# Mutational analysis of a minibinder against an HPr domain-containing protein

The target was an HPr domain-containing protein from a Planctomycetaceae bacterium.

Target sequence: MEPLPSTMFVKQETVCRRIVVVNMENGLHLVPCSRIAQTASKFECAIQITKDDNTVDAKNIFDLMTLNAVNGASLTIQAKGDGAEQLVAALVNLFDTNFAEE

Starting binder: GEDEDELELEESEDFLEFLEKQFERLDPRVRDALEDAVERDDDDDDDDAEERFIRIFREDNGNANEDTARQIIQLYKYKKKFQRRLEEED

Predicted starting complex, target first:
């Protein structure tokens, strides 16, 4: 049995990636993490956040908190699938507003 | 607040349901330890229960630090207090 060439299994999914910076004195603590996970959970697409070498599921508050992102940290937001652009935009807006609301 | 840091979290039943689902993502062993740590909050002497939760949580989440585990305890306490407040407003 010969494996198929990898090019024959090219699965094209929408991938959206953005870099954001934490701009909050207390960093990405419990409140921002809950807002991120709640927002991400409204979408079916997969979404991850990476800090340095740590990548976590952005739909999980506890995983997000393990990033230990302090004020000034750079994070990569990456979503795959239908709605990825809308989801990433929603999360970027949270960071742009420093999780202020409502 | 001295009781706990005042958290600016959404105060809605939809958010409470979301939190319930989040805590269900925890390994049952981790969740049991968390409930024990929060249950002792009424006595103000919960260091041992919190310490046990921290160890168990870190076992399940290799990158976790102590501050992260403590914040998870605070989130669970918030959920409990919010549930209690909803029941008392009627």
């Amino acid at each position: 049995m010969e494996p198929l060439p990898s090019t024959m299994f090219v699965k094209q999914e929408t991938v959206c990636r953005r870099i954001v910076v934490v701009n909050m004195e207390n960093g990405l603590h419990l409140v921002p993490c809950s807002r991120i996970a709640q927002t991400a959970s409204k979408f079916e697409c997969a979404i991850q956040i990476t800090k340095d070498d740590n990548t976590v599921d952005a739909k999980n508050i506890f995983d997000l908190m393990t990033l230990n992102a302090v004020n000034g940290a750079s994070l990569t937001i990456q979503a795959k699938g239908d709605g990825a652009e809308q989801l990433v935009a929603a999360l970027v807006n949270l960071f742009d507003t420093n999780f202020a609301e409502e | 607040g001295e009781d706990e840091d005042e958290l600016e979290l959404e105060e809605s039943e939809d958010f409470l349901e979301f939190l319930e689902k989040q805590f269900e993502r925890l390994d049952p062993r981790v969740r049991d330890a968390l409930e024990d740590a929060v249950e002792r909050d009424d006595d103000d002497d919960d260091d041992d229960a919190e310490e046990r939760f921290i160890r168990i949580f870190r076992e399940d989440n290799g990158n976790a630090n102590e501050d992260t585990a403590r914040q998870i305890i605070q989130l669970y306490k918030y959920k409990k207090k919010f549930q209690r407040r909803l029941e008392e407003e009627d």

All structures and binding changes were computational predictions, and none was confirmed by measurement.

## 1. p.Gln22Lys and p.Arg25Ile

In binder helix 1, Gln22 hydrogen-bonded to the backbone of target Lys59 and Ile61 and packed against target Ile61 and Phe62. Arg25 formed a salt bridge with target Asp57. Binding-wise, the mutant was predicted to be severely impaired relative to the parent, the best design so far. It could not be placed reliably on the target. Losing the glutamine amide, which can both donate and accept hydrogen bonds, may have contributed.

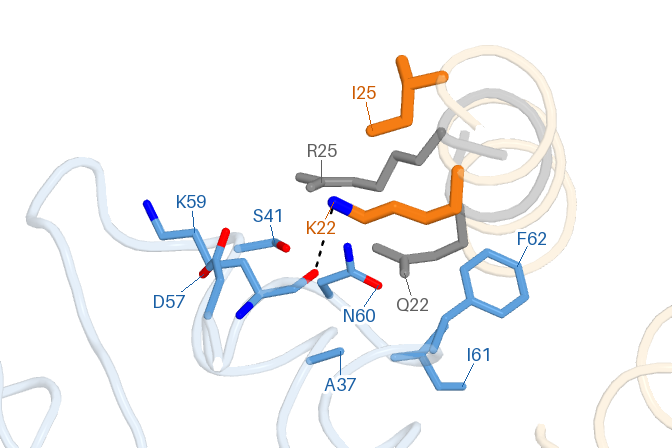
Binder p.Gln22Lys and p.Arg25Ile near target Asp57, Lys59, Ile61 and Phe62, with old side chains gray, new ones orange and target residues blue. Throughout, dashed lines are the polar contacts of just the one model drawn; the text goes by what most predictions agree on, which may be fewer bonds.

## 2. p.Asn65Thr and p.Arg85Lys

Binder loop residue Asn65 hydrogen-bonded to target Asn68, while Arg85 in helix 4 had no persistent target contact. The computed consequence for complex formation was a gain, and this mutant became the parent. Thr65 only grazed target Asn68, and Lys85 remained off the interface. The contacts did not explain the improvement.

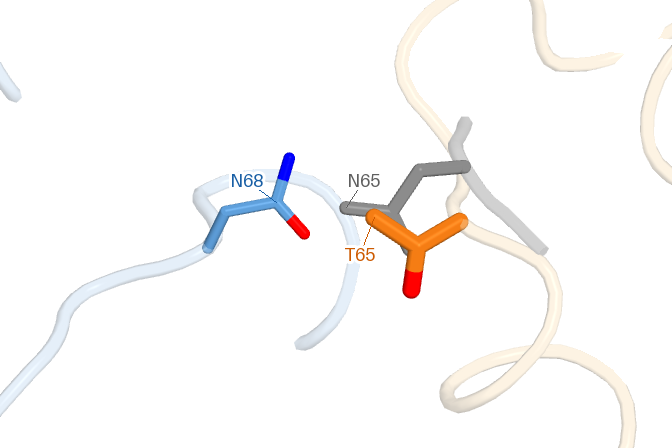
Binder p.Asn65Thr beside target Asn68.

## 3. p.Arg25Gly and p.Ala64Asn

Besides its salt bridge, binder Arg25 rested against target Asn60, while loop residue Ala64 brushed target Thr66. Predicted affinity declined from the parent's. Gly25 made no lasting contact, Asn64 grazed target Asn68, and binder Asn63 lost a backbone hydrogen bond to that residue. Although binder Leu75 gained contact with target Phe62, disturbance of the loop may have been costly.

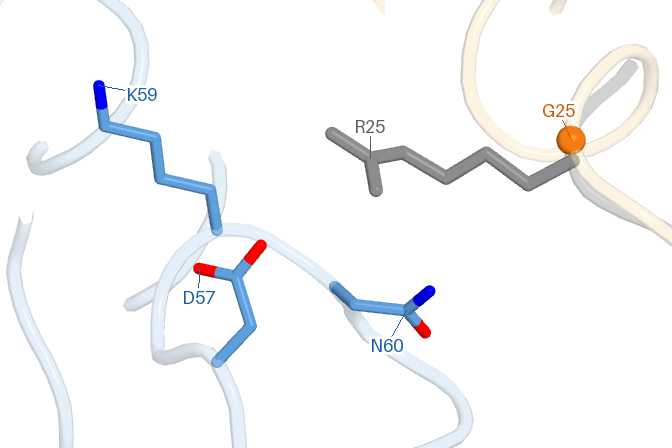
Binder p.Arg25Gly near target Asp57, Lys59 and Asn60.

## 4. p.Glu8Ile and p.Gln22Arg

Binder loop residue Glu8 lay near the like-charged target Glu101, and Gln22 bonded to the target backbone. Per the model, the pair probably impaired recognition severely. Ile8 had no stable contact. Arg22 bonded to target Ser41 and the Lys59 backbone, but no longer to Ile61. Binder Glu10 and Arg25 also lost their bonds to target Gln38 and Asp57, respectively. The longer arginine may have disrupted this polar network.

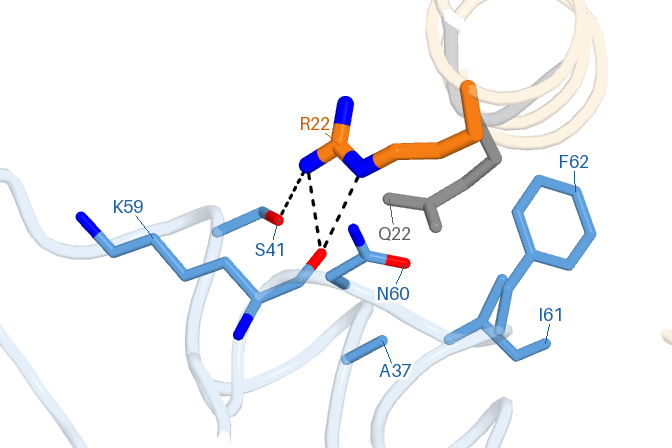
Binder p.Gln22Arg near target Ser41, Lys59, Ile61 and Phe62.

## 5. p.Phe23Glu and p.Ile72His

Binder Phe23 in helix 1 and Ile72 in helix 4 both packed against target Phe62. Applied to the parent, these mutations yielded a much looser predicted binder. Glu23 scarcely reached target Phe62, while His72 contacted both it and target Met65. Polar side chains probably suited this aromatic ring poorly, since burying them means stripping away favorable interactions with water.

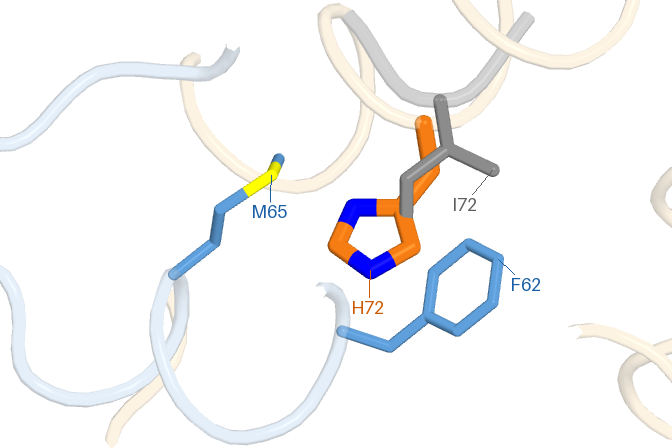
Binder p.Ile72His beside target Phe62 and Met65.

## 6. p.Leu26Tyr and p.Asn61Met

In the binder's loops, Leu26 lay against target Phe62 and Asn61 grazed target Thr66. In this mutant, modelled recognition of the target was poorer. Tyr26 still contacted target Phe62, and Met61 packed against target Asp63 and Thr66. The added contact did not account for the decline, though the bulkier tyrosine may have fitted less well.

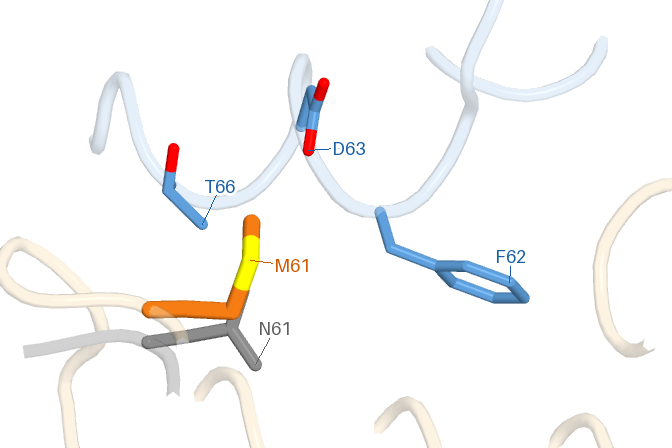
Binder p.Asn61Met near target Phe62, Asp63 and Thr66.

## 7. p.Gln22Glu and p.Phe23Leu

These helix 1 neighbors both touched target Phe62, with binder Gln22 also bonding to the target backbone. Binding was predicted to be impaired. Glu22 kept the bond to target Ile61 but lost that to Lys59, consistent with a carboxylate that can accept hydrogen bonds but not donate them. The smaller Leu23 made only marginal contact with target Phe62. Either change could have contributed.

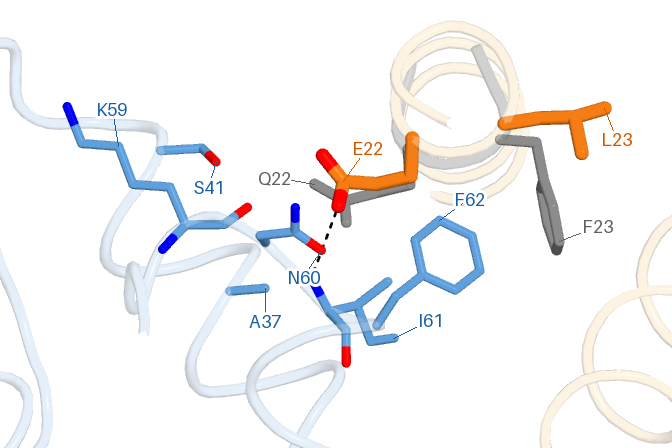
Binder p.Gln22Glu and p.Phe23Leu near target Lys59, Ile61 and Phe62.

## 8. p.Thr65Tyr and p.Gln71Ser

Binder Thr65 grazed target Asn68. Gln71 in helix 4 hydrogen-bonded to target His29 and the Leu30 backbone, and packed against both and Met65. The predicted effect on complex formation was a loss. Tyr65 lay against target Asn68, but Ser71 retained only target Met65. Serine was probably too short to reach the glutamine's hydrogen-bonding partners.

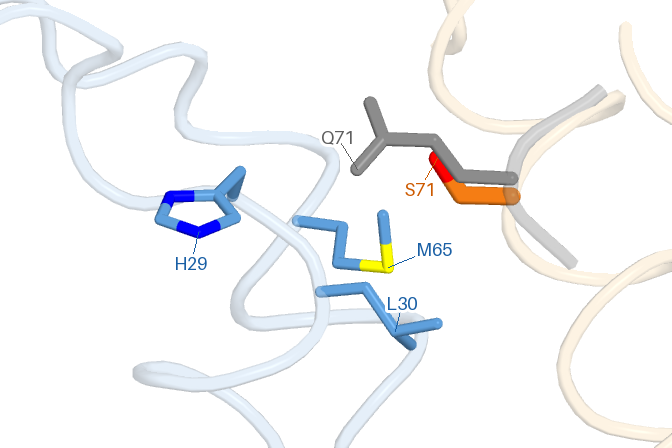
Binder p.Gln71Ser near target His29, Leu30 and Met65.

## 9. p.Gln22Leu and p.Leu75Glu

Binder Gln22 bonded to the target backbone, while Leu75 in helix 4 contacted target Leu30 and Ile61. Computed affinity fell far below the parent's. No dependable bound arrangement emerged. Both substitutions plausibly mismatched their surroundings: leucine's side chain cannot hydrogen-bond, and glutamate brought charge to a hydrophobic patch.

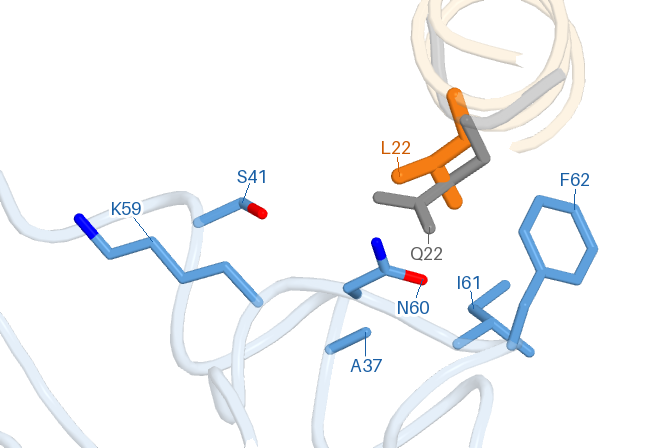
Binder p.Gln22Leu, overlaid on the parent's pose, near target Lys59, Ile61 and Phe62.

## 10. p.Asn61Phe, p.Gly62Pro and p.Asn63Arg

In this binder loop, Asn61 brushed target Thr66, Gly62 had no regular contact, and Asn63 made a backbone hydrogen bond with target Asn68. Per the model, the mutations probably enhanced recognition, and all three were carried forward.

Phe61 packed against target Phe62 and Thr66, while Arg63 kept the backbone bond and reached target Asn54. Binder Phe57 also gained contact with target Phe62, although the Arg25 salt bridge was lost. Added aromatic packing may have helped, as may loop stiffening by the non-contacting Pro62, but their contributions could not be separated.

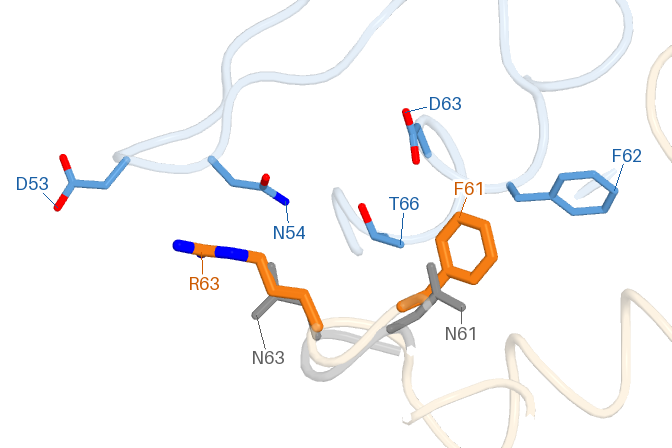
Binder p.Asn61Phe and p.Asn63Arg near target Asn54, Phe62 and Thr66.

## 11. p.Leu9Tyr and p.Phe15Ile

Binder loop residue Leu9 contacted target Val31, and Phe15 in helix 1 lay against target Ser34 and Gln38. Together, the mutations yielded a looser predicted binder. Tyr9 left target Val31 for Ser34, Arg35 and Gln38, while Ile15 hardly reached Gln38. The Arg25 salt bridge returned, but apparently did not offset the altered packing along this target helix.

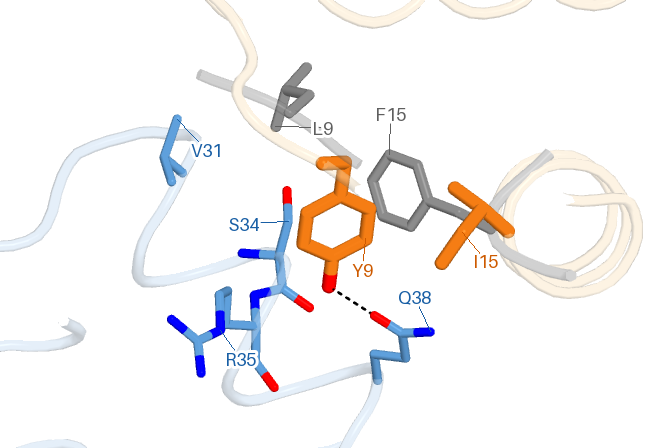
Binder p.Leu9Tyr and p.Phe15Ile near target Val31, Ser34, Arg35 and Gln38.

## 12. p.Phe53Ala and p.Thr68Ala

Binder Phe53 in helix 3 had no sustained target contact, and Thr68 in helix 4 packed against target Met65. In this mutant, predicted recognition was better, and it became the parent. Ala68 preserved the contact, while Ala53 stayed off the interface. The unchanged contacts offered no explanation, though alanine's preference for helices may have helped at either position.

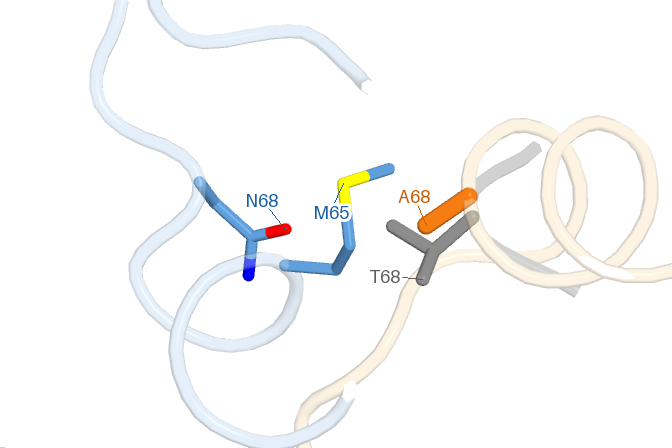
Binder p.Thr68Ala near target Met65 and Asn68.

## 13. p.Gln22Glu, p.Phe61Ala and p.Ala68Ser

Binder Gln22 bonded to the target backbone, Phe61 covered target Phe62 and Thr66, and Ala68 touched target Met65. Binding-wise, the mutant was computed to be greatly impaired. Glu22 lost its backbone bonds and touched only target Phe62, Ala61 lost contact, and Ser68 still met target Met65. Removing hydrogen bonds and aromatic packing together probably explained the size of the decline.

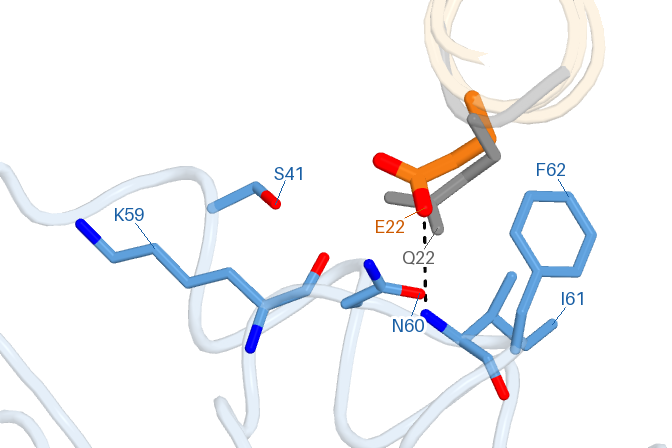
Binder p.Gln22Glu near target Lys59, Ile61 and Phe62.

## 14. p.Glu10Arg, p.Phe23Ile and p.Leu75Phe

Binder loop residue Glu10 grazed target Gln38, Phe23 contacted target Phe62, and Leu75 contacted target Leu30. The modelled consequence for complex formation was a large loss. Arg10 had no lasting contact, and Phe75 remained against target Leu30. Like glutamate and leucine before it, Ile23 only skimmed target Phe62, suggesting that this position needed phenylalanine's reach, although the other mutations may have shared responsibility.

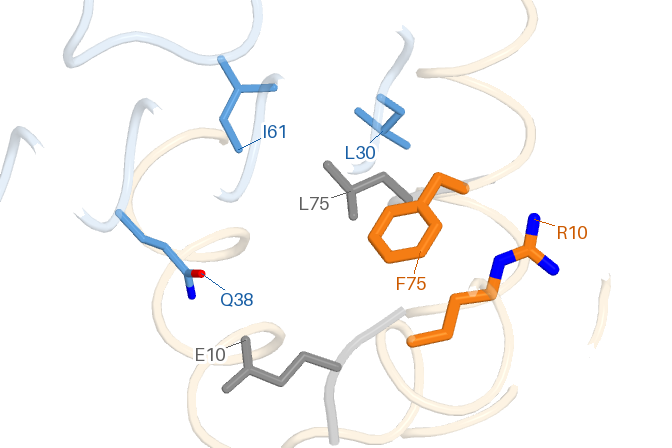
Binder p.Leu75Phe and p.Glu10Arg near target Leu30, Gln38 and Ile61.

## 15. p.Leu7Arg, p.Gln22Glu and p.Ile72Ala

Binder loop residue Leu7 brushed target Leu30, while Ile72 and the backbone-bonding Gln22 both met target Phe62. Predicted affinity dropped below the parent's. Arg7 made no stable contact, and Glu22 engaged only target Ile61. Ala72 still touched target Phe62, but binder Phe18 lost target Ile61 as nearby contacts shifted. The missing Lys59 hydrogen bond and thinner packing were plausible causes.

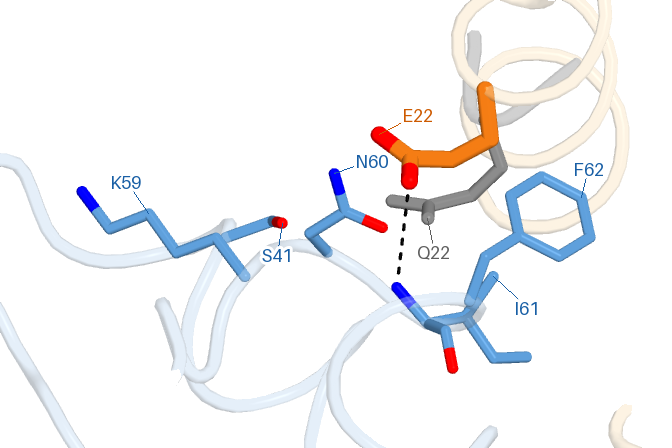
Binder p.Gln22Glu beside target Lys59, Asn60, Ile61 and Phe62.

## 16. p.Phe15Tyr and p.Ile72Trp

Binder Phe15 packed against target Ser34 and Gln38, and Ile72 against target Phe62. Per the model, the pair probably weakened recognition. Tyr15 hydrogen-bonded to target Ser34 and kept Gln38, while Trp72 contacted target Phe62 and Met65. These additions did not explain the outcome, though tryptophan may have been the wrong shape for the site.

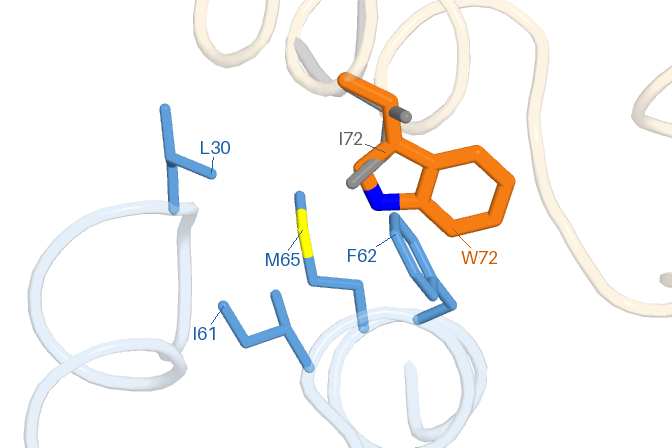
Binder p.Ile72Trp near target Leu30, Ile61, Phe62 and Met65.

## 17. p.Arg25Gly and p.Asp60Ser

In this parent, binder Arg25 paired with target Asp57 and lay against target Asn60, while Asp60 in binder helix 3 had no persistent contact. The mutations yielded a predicted binder roughly equivalent to the parent, which was retained. Neither new residue engaged the target, although binder Leu75 gained target Ile61. The salt bridge thus appeared dispensable, suggesting that p.Ala64Asn, or the earlier background, mattered in mutant 3.

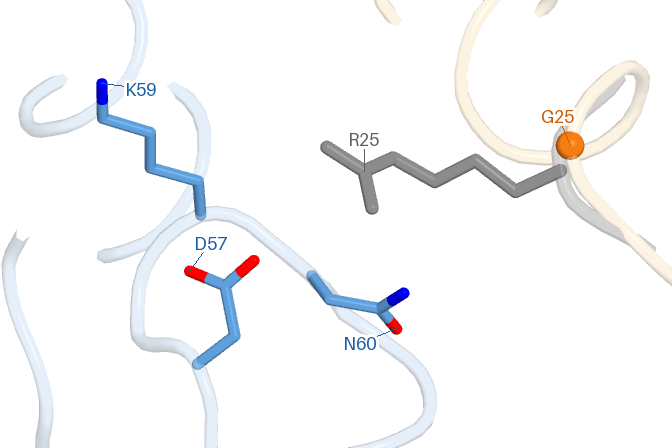
Binder p.Arg25Gly beside target Asp57, Lys59 and Asn60.

## Final design and target preferences

Mutant 12 was the best overall, with a confidently modelled interface and far better predicted binding than the starting design. It carried p.Phe53Ala, p.Asn61Phe, p.Gly62Pro, p.Asn63Arg, p.Asn65Thr, p.Thr68Ala and p.Arg85Lys.

Final binder: GEDEDELELEESEDFLEFLEKQFERLDPRVRDALEDAVERDDDDDDDDAEERAIRIFREDFPRATEDAARQIIQLYKYKKKFQRKLEEED

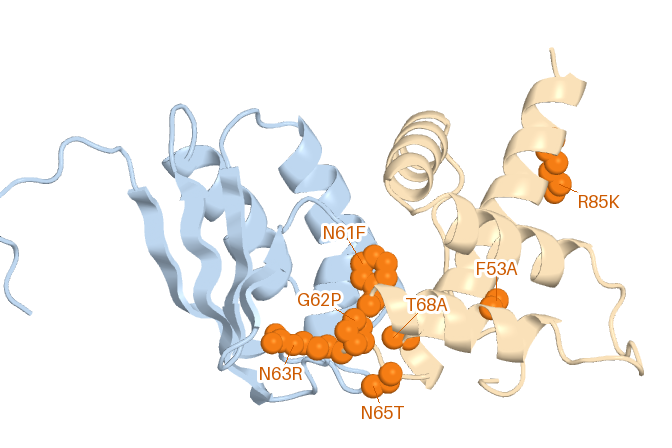
The final complex, with the target pale blue, the binder pale orange and side chains differing from the start as orange spheres.

Because no mutation was tested alone, individual preferences remained inferences. The predictions favored surrounding target Phe62 with hydrophobic side chains, supplied by binder Phe23, Leu26, Phe57, Phe61 and Ile72. Binder Leu9, Phe15 and Phe18 covered the target helix from Val31 to Gln38, Leu75 met target Leu30, and a small Ala68 sufficed against target Met65.

They also favored glutamines at binder positions 22 and 71, whose amides reached the target backbone at Lys59 and Ile61, and at Leu30, respectively. Every mutant that replaced either was predicted to bind less well. Binder Arg63 added hydrogen bonds with target Asn54 and Asn68, whereas the Arg25 salt bridge seemed optional.

The predictions argued against charge at binder positions 23 and 75, smaller side chains at 15, 23 and 71, and added bulk at 9, 26 and 72. Extra contacts alone did not reliably improve predicted binding.